# A nanobody on the helix and strand of a BolA protein

The surface covered by this nanobody was a helical face, lined with charged and aromatic side chains, together with a neighbouring strand. It belonged to a BolA family transcriptional regulator from a Pelagibacteraceae bacterium. All structures and binding effects described here were inferred by computation, not observed.

Target sequence: MNLDNIKILLQDISQFEILEIIDNSAKHKGHTGVENSSTMLTHVELRILNKNNLNKIDIHRTIHKKLDSVFKFGLHSLEIKISNR

Starting nanobody: QVQLQESGGGLVQAGGSLRLSCAASGRTDSIGYMGWFRQAPGKEREFVTAIYWYGSRTNYADSVKGRFTISRDNAKNTAYLQMNSLKPEDTAVYYCAGLDYSRTYDPNGFEYWGQGTQVTVSS

The predicted pose of the binder on its target:
């Protein structure tokens, strides 16, 4: 599971815009194992433009629903930052 | 703004079962995760389990996997902890806890807490 998989899972969203998908997994890791070169995607930050002034709870629920499978593959933390610019 | 109240604790023989309930009130639409923690006398409070309030995603501490099951009933704003195959080491005060929808999931970041319910498992 990598960031491209997340992009694909979110690509059909039209209600709000995905500005940035950030892999923060390295910030939460101690030592790097060599066999973990496909390093588990454990910590992701999404930056969202709420261009249609949607309820933030609904934005969170939509994203969590689309990314449900990523949590099964080891996603530990999903941080969602919403802006209204 | 979310109030949590546990019920269902009590005394049970080792090998037995118990079901805890956690009723949420107040701004329940803001709940992202609900969880259960426990604290035995003289020990730190420890994570037991959590569930995403709008899906089936669950997390369990290794010590309870296969024996405990978390579930939810959103119509009643209630989370449940089914505890099977209980052991004396499961004796603790069990706390229900909640995490706001806007927070990143972190078992150390739960924000709303109930008063706790005593579970005692006799050998």
């Amino acid at each position: 599971m990598n960031l491209d998989n997340i992009k694909i899972l979110l690509q059909d969203i039209s209600q709000f815009e995905i500005l940035e998908i950030i892999d923060n997994s390295a910030k939460h890791k101690g030592h790097t194992g060599v066999e973990n070169s496909s390093t588990m995607l454990t910590h992701v930050e999404l930056r969202i433009l709420n261009k249609n002034n949607l309820n933030k709870i609904d934005i969170h629920r939509t994203i969590h629903k689309k990314l449900d499978s990523v949590f099964k593959f080891g996603l530990h933390s999903l941080e969602i930052k919403i802006s209204n610019r | 703004q979310v109030q949590l109240q546990e019920s269902g604790g009590g005394l049970v023989q080792a090998g037995g079962s118990l079901r805890l309930s956690c009723a949420a009130s107040g701004r329940t639409d803001s709940i992202g995760y609900m969880g259960w923690f426990r604290q035995a006398p003289g020990k730190e409070r420890e994570f037991v389990t959590a569930i995403y309030w709008y899906g089936s995603r669950t997390n369990y501490a290794d010590s309870v996997k296969g024996r405990f099951t978390i579930s939810r009933d959103n119509a009643k704003n209630t989370a449940y902890l089914q505890m099977n195959s209980l052991k004396p080491e499961d004796t603790a005060v069990y706390y229900c806890a909640g995490l706001d929808y806007s927070r990143t999931y972190d078992p150390n970041g739960f924000e709303y807490w109930g008063q706790g319910t005593q579970v005692t498992v006799s050998s």

Residues are numbered sequentially along each chain, without an antibody numbering scheme. Every mutation was made in the nanobody, and each trial was compared with the parent sequence, meaning the best design up to that point.

## The helix face and the adjoining strand

The first trial made Y54W in CDR2, where tyrosine had lain against the target's R61 and hydrogen-bonded to it. Predicted affinity for the target improved, and the mutation was kept. Tryptophan gave up the hydrogen bond but stayed against R61, suggesting that a broad aromatic surface was worth more here than a hydroxyl.

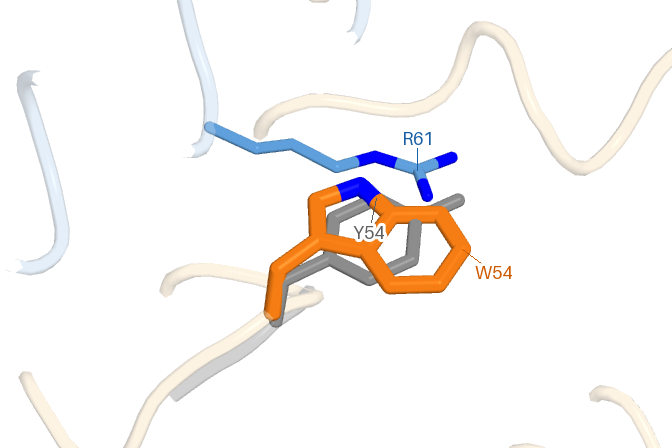
Y54W beside target R61, with the old side chain gray, the new one orange and target residues blue. Dashes in these pictures mark polar contacts in a single prediction; some don't hold up in repeat predictions, and the text doesn't count them.

In CDR3, T104N replaced a threonine resting on the target's strand residue S77. The model made this a worse binder, and it was set aside. Asparagine lay against target E79 instead, perhaps leaving its amide without a hydrogen-bonding partner in this pose.

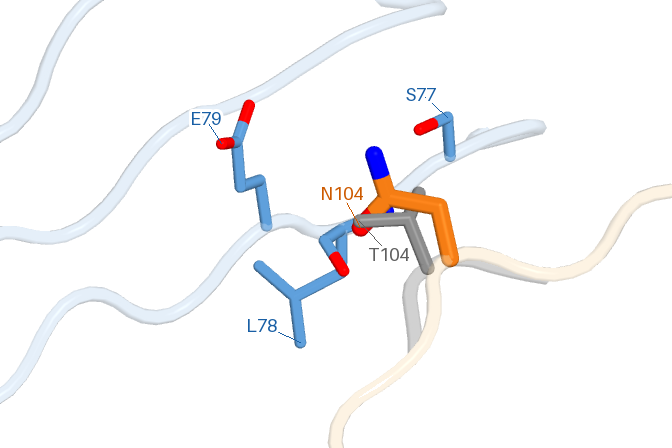
T104N with target S77, L78 and E79.

S102T, Y105F and N108D came together in CDR3. S102 had grazed target H60, Y105 had grazed target H76, and N108 had made no lasting contact. Engineered into the parent sequence, the trio loosened predicted binding and was dropped. The new residues behaved much like the old, although the binder's Y101 lost its backbone hydrogen bond to H60. No single mutation could be blamed.

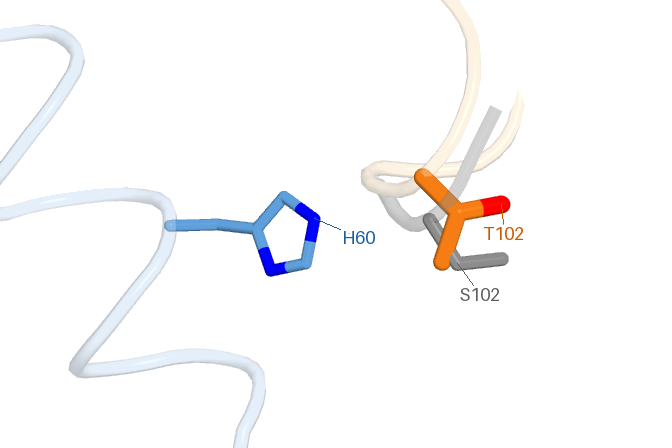
S102T beside target H60.

Another trial combined Y52H in CDR2 with T104N and Y105F. Y52 had leaned on target H64, T104 on S77, and Y105 lightly on H76. Computed binding went up, and all three mutations entered the parent sequence.

H52 still met H64, while F105 had no lasting target contact. N104 now nestled against target S77 and L78, hydrogen-bonding to S77 and the L78 backbone, and the binder's W54 spread onto target I57, H60 and H64. In exchange, the binder's D29 and Y101 lost their backbone hydrogen bonds to R61 and H60, and Y101 left target K56. Since T104N alone had been unfavorable, its value probably depended on how the other mutations seated the loops.

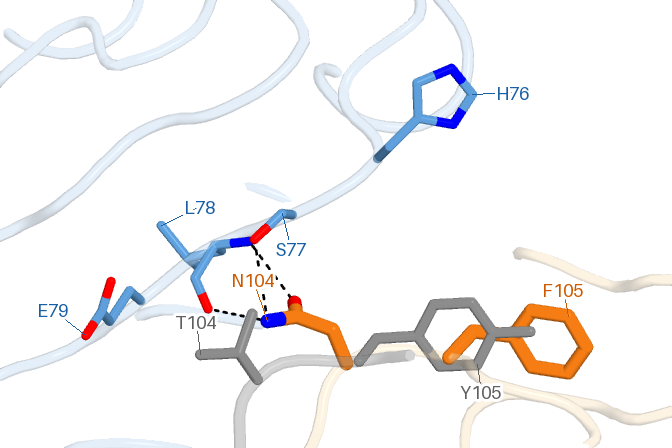
T104N and Y105F with target H76, S77, L78 and E79.

## Along the helix, from I57 to K72

W54Y, S56G and F110Y were tested together. W54 had covered target I57, H60, R61, H64 and K65, S56 had hydrogen-bonded to target D68, and F110 had made no regular contact. Swapping them in left a much weaker predicted binder, which was discarded. Y54 regained the R61 hydrogen bond but covered only R61 and K65, G56 merely brushed D68, and Y110 stayed clear. Lost aromatic coverage and lost bonds to D68 may both have contributed.

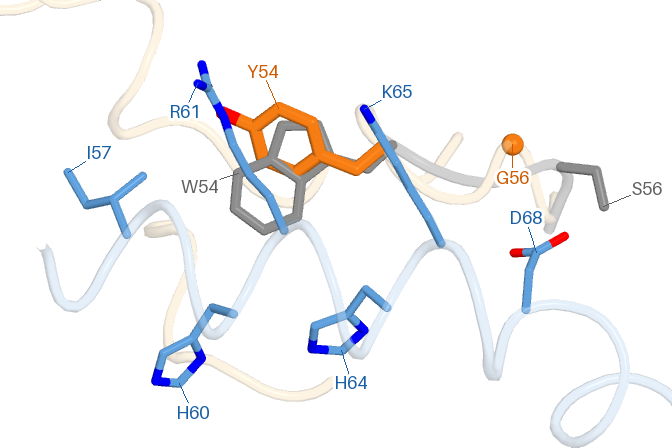
W54Y and S56G with target I57, H60, R61, H64, K65 and D68.

Y101R replaced the CDR3 tyrosine lying across target I57 and H60. Predicted affinity worsened sharply, and tyrosine stayed. The variant could not be placed reliably, so its contacts were unknown. A flexible cation was plausibly a poor substitute for a flat ring, particularly near the target's positive K56 and R61.

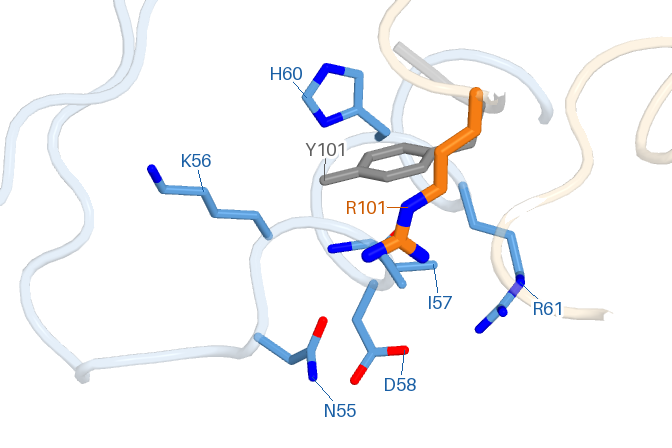
Y101R laid onto the parent's pose, with target N55, K56, I57, D58, H60 and R61.

G55N, S56D and R57I rewrote a stretch of CDR2. G55 had skimmed target D68, S56 had hydrogen-bonded to it, and R57 had hydrogen-bonded to target H64 while resting on F71. Together they made for a far worse binder in the model and were rejected.

N55 touched D68 and bonded to the H64 backbone. D56 kept a backbone bond to D68 and formed a salt bridge with target K72, but put its negative charge close to that of D68. The binder's new I57 lay against F71 and K72 without bonding to H64. Charge repulsion and the missing arginine may have outweighed the added contacts.

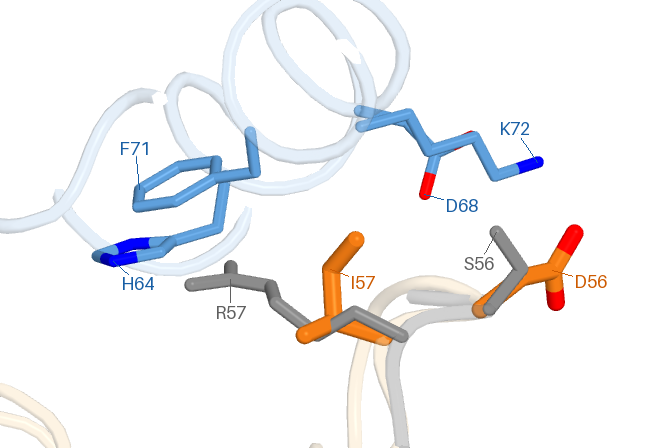
R57I and S56D with target H64, D68, F71 and K72.

W54Y, S56Y and Y101S altered the tryptophan spanning the target helix, the serine bonded to D68, and the tyrosine over I57 and H60. Engineered into the parent sequence, they greatly loosened predicted binding and were not retained. No dependable pose emerged. Shrinking both aromatic residues was a plausible cause, though the bulk added at position 56 could also have mattered.

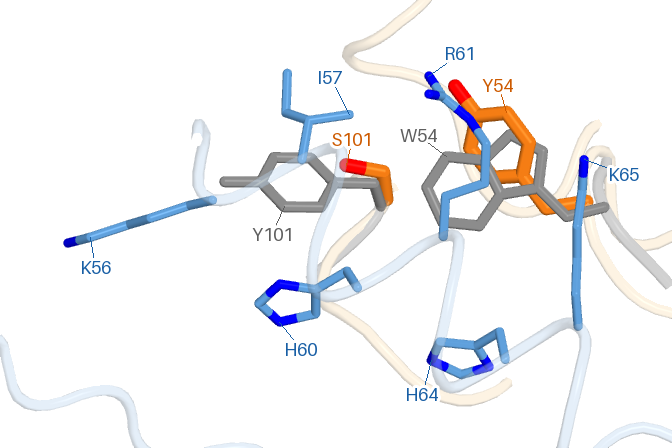
W54Y and Y101S laid onto the parent's pose, with target K56, I57, H60, R61, H64 and K65.

Y101L put an aliphatic side chain in place of the ring that covered target I57 and H60. Computed binding fell steeply, and the parent sequence stood. The binding geometry was uncertain, but with the arginine result this suggested that the site needed tyrosine's shape or hydroxyl, and that hydrophobicity alone was insufficient.

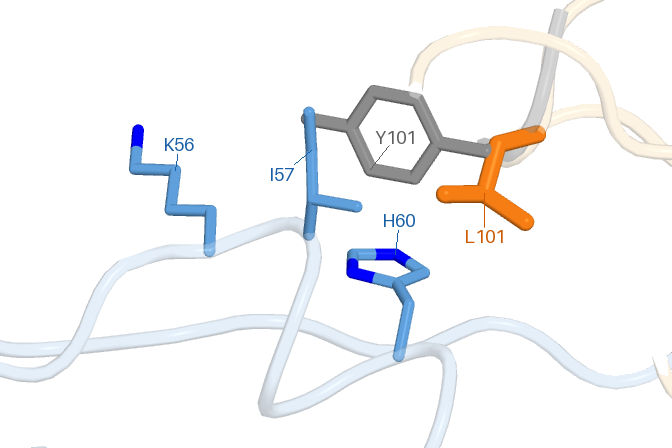
Y101L laid onto the parent's pose, with target K56, I57 and H60.

## The strand edge and the helix's charged residues

D29N in CDR1 was combined with Y101P and N104Y. D29 had lightly touched target I57 and R61, Y101 had covered I57 and H60, and N104 had bonded to S77 and L78. The exchange left a far weaker predicted binder with no trustworthy pose, and it was abandoned. Losing Y101 might have sufficed, but proline also constrains a loop's backbone, and the amide facing the strand was gone too.

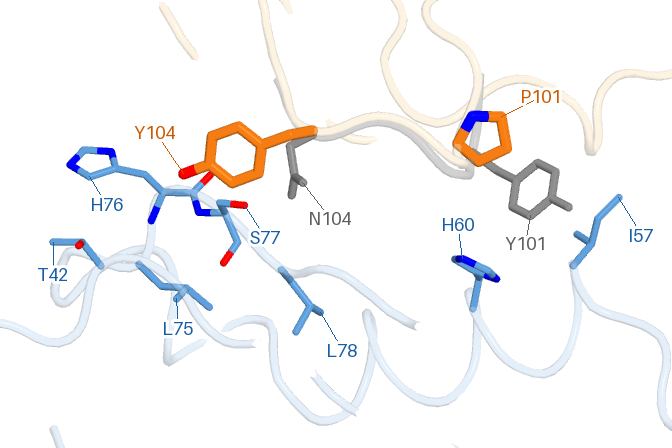
N104Y and Y101P laid onto the parent's pose, with target T42, I57, H60, L75, H76, S77 and L78.

S56T added a methyl group to the serine whose backbone and side chain bonded to target D68. Predicted affinity was about the same, and serine remained in the parent sequence. Threonine preserved those bonds and added one to target K72. A small hydroxyl residue seemed adequate, with the extra bond perhaps too exposed to water to pay.

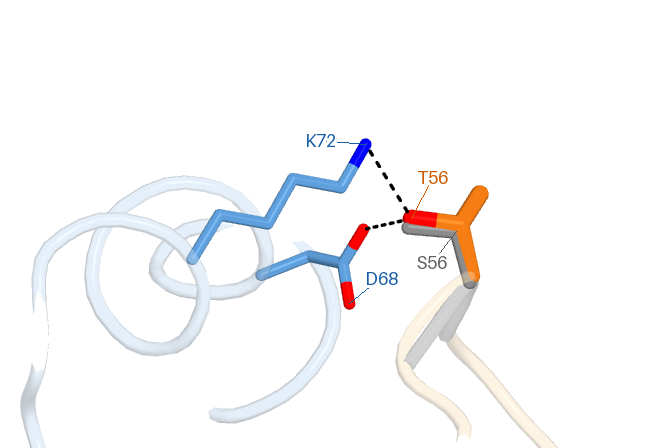
S56T with target D68 and K72.

D29S, R57D and S102N were introduced at once. D29 had brushed target I57 and R61, R57 had engaged H64 and F71, and S102 had brushed H60. The set made for a much worse computed binder and was dropped. Without a credible pose the cause stayed open, although replacing arginine with an acid near target D68 was the likeliest suspect.

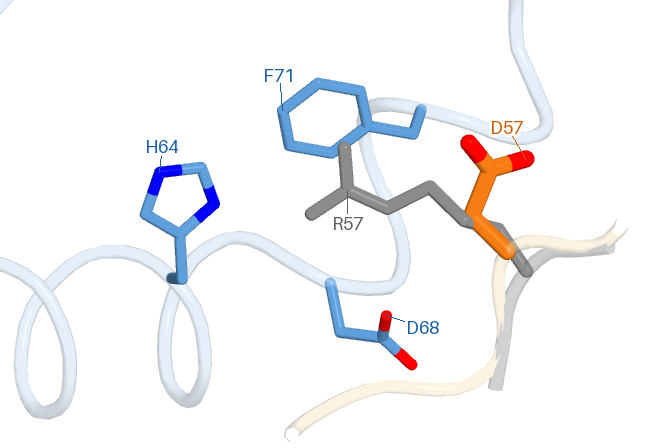
R57D laid onto the parent's pose, with target H64, D68 and F71.

N104H replaced the asparagine bonded to target S77 and the L78 backbone. In the parent sequence, this mutation loosened predicted binding greatly, so asparagine stayed. Histidine only grazed S77 and made neither hydrogen bond. Its bulkier ring apparently could not reproduce the amide's fit along the strand.

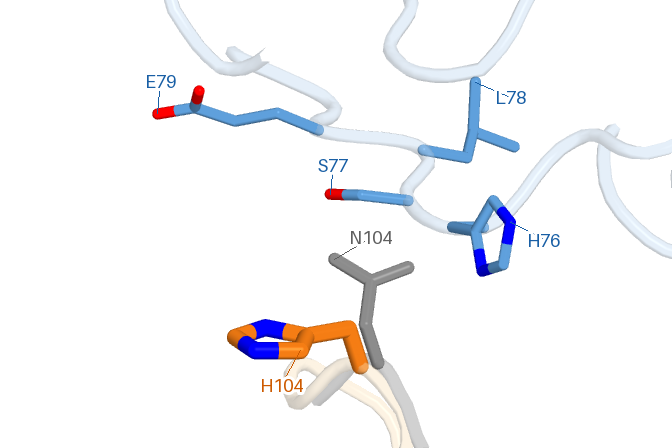
N104H with target H76, S77, L78 and E79.

## The helix around H60, H64 and D68

W54L, R57Q and Y101W changed the residues covering, respectively, the target's I57-to-K65 face, H64 and F71, and I57 and H60. Computed binding dropped a long way, and none was kept. No reliable complex was obtained. With an aromatic ring removed, a charge neutralized and another ring enlarged, the effect of tryptophan at 101 could not be separated out.

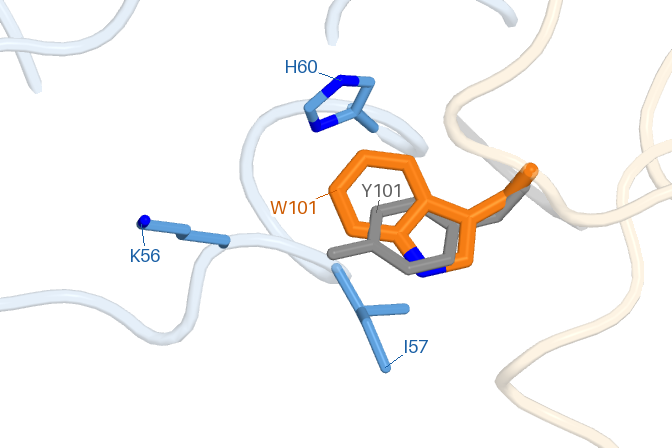
Y101W laid onto the parent's pose, with target K56, I57 and H60.

G55T gave a side chain to the CDR2 glycine that had skimmed target D68. Swapping it in left a stronger predicted binder, which became the parent sequence. Threonine settled against target H64 and D68, while the binder's S56 lost its backbone bond to D68 but kept the side-chain bond. Filling space beside the helix probably more than repaid that loss.

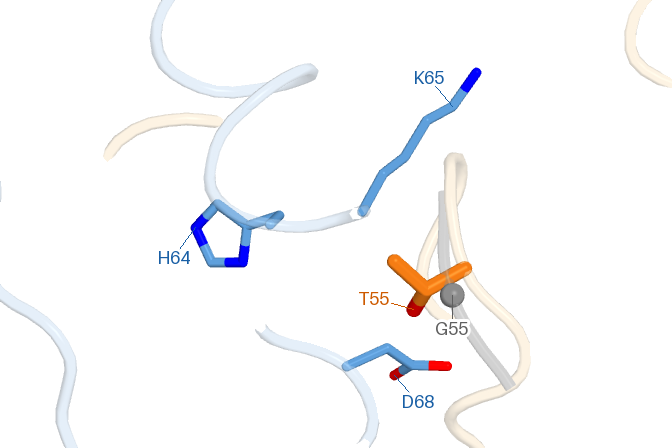
G55T with target H64, K65 and D68.

W54Y and S56Y were then tried with S102Q. W54 had spanned the target helix, S56 had bonded to D68, and S102 had just reached H60. Predicted affinity worsened greatly, and the set was rejected. No pose could be trusted, but since Y101 was intact this time, suspicion fell on the two CDR2 mutations, without excluding S102Q.

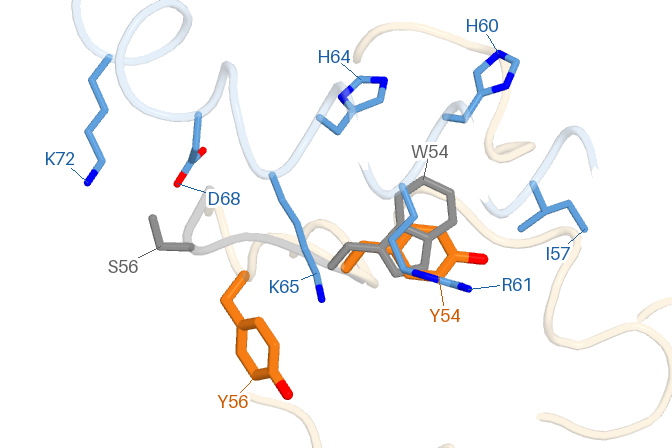
W54Y and S56Y laid onto the parent's pose, with target I57, H60, R61, H64, K65, D68 and K72.

H52Y restored tyrosine where histidine had rested on target H64. This made for a worse binder in the model, and histidine was retained. Y52 still touched H64, the binder's D29 regained its backbone bond to R61, and T55 reached target K65. However, W54 withdrew from target I57, H60 and H64. This isolated reversal suggested that the smaller histidine helped indirectly, by letting the tryptophan lie more fully on the helix.

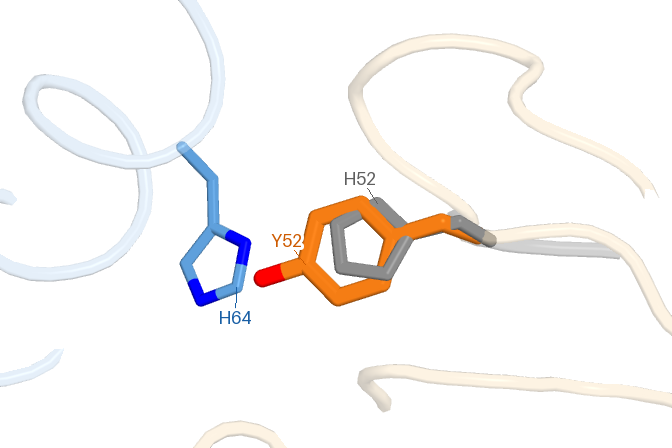
H52Y beside target H64.

S30R in CDR1 accompanied T55V and R57E. S30 had grazed target I57, and T55 had pressed against H64 and D68. R57 had bonded to H64, rested on F71 and, in this parent sequence, formed a salt bridge with D68. Engineered in together, the mutations severely loosened predicted binding and were discarded. The pose was unresolved, but glutamate would be expected to turn attraction to D68 into repulsion.

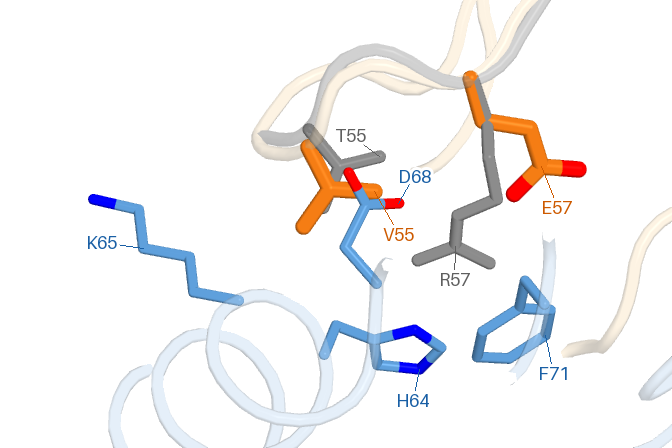
T55V and R57E laid onto the parent's pose, with target H64, K65, D68 and F71.

## What the surface favored

The best design overall carried Y52H, Y54W, G55T, T104N and Y105F. It was predicted to bind far better than the starting nanobody, with moderate confidence in the modelled interface.

Final nanobody: QVQLQESGGGLVQAGGSLRLSCAASGRTDSIGYMGWFRQAPGKEREFVTAIHWWTSRTNYADSVKGRFTISRDNAKNTAYLQMNSLKPEDTAVYYCAGLDYSRNFDPNGFEYWGQGTQVTVSS

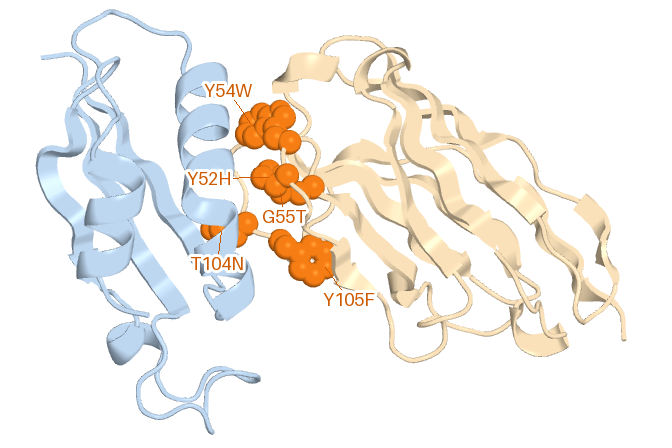
The final complex, with the target pale blue, the binder pale orange and side chains that differ from the start as orange spheres.

The predictions favored aromatic coverage of the target helix: tryptophan at binder position 54, assisted by histidine at 52, and tyrosine at 101 over target I57 and H60. Around target H64 and D68, they favored threonine at 55, serine or threonine at 56, and arginine at 57, although that arginine was never changed alone. At the target's S77 and L78, they favored asparagine at 104, but only in a setting that let it form hydrogen bonds. F105 came along with no demonstrated benefit of its own.

They disfavored arginine or leucine at 101, histidine at 104 and a return to tyrosine at 52. On the less direct evidence of combined mutations, they also argued against bulk at 56 and against acidic side chains at 56 or 57, close to the target's D68.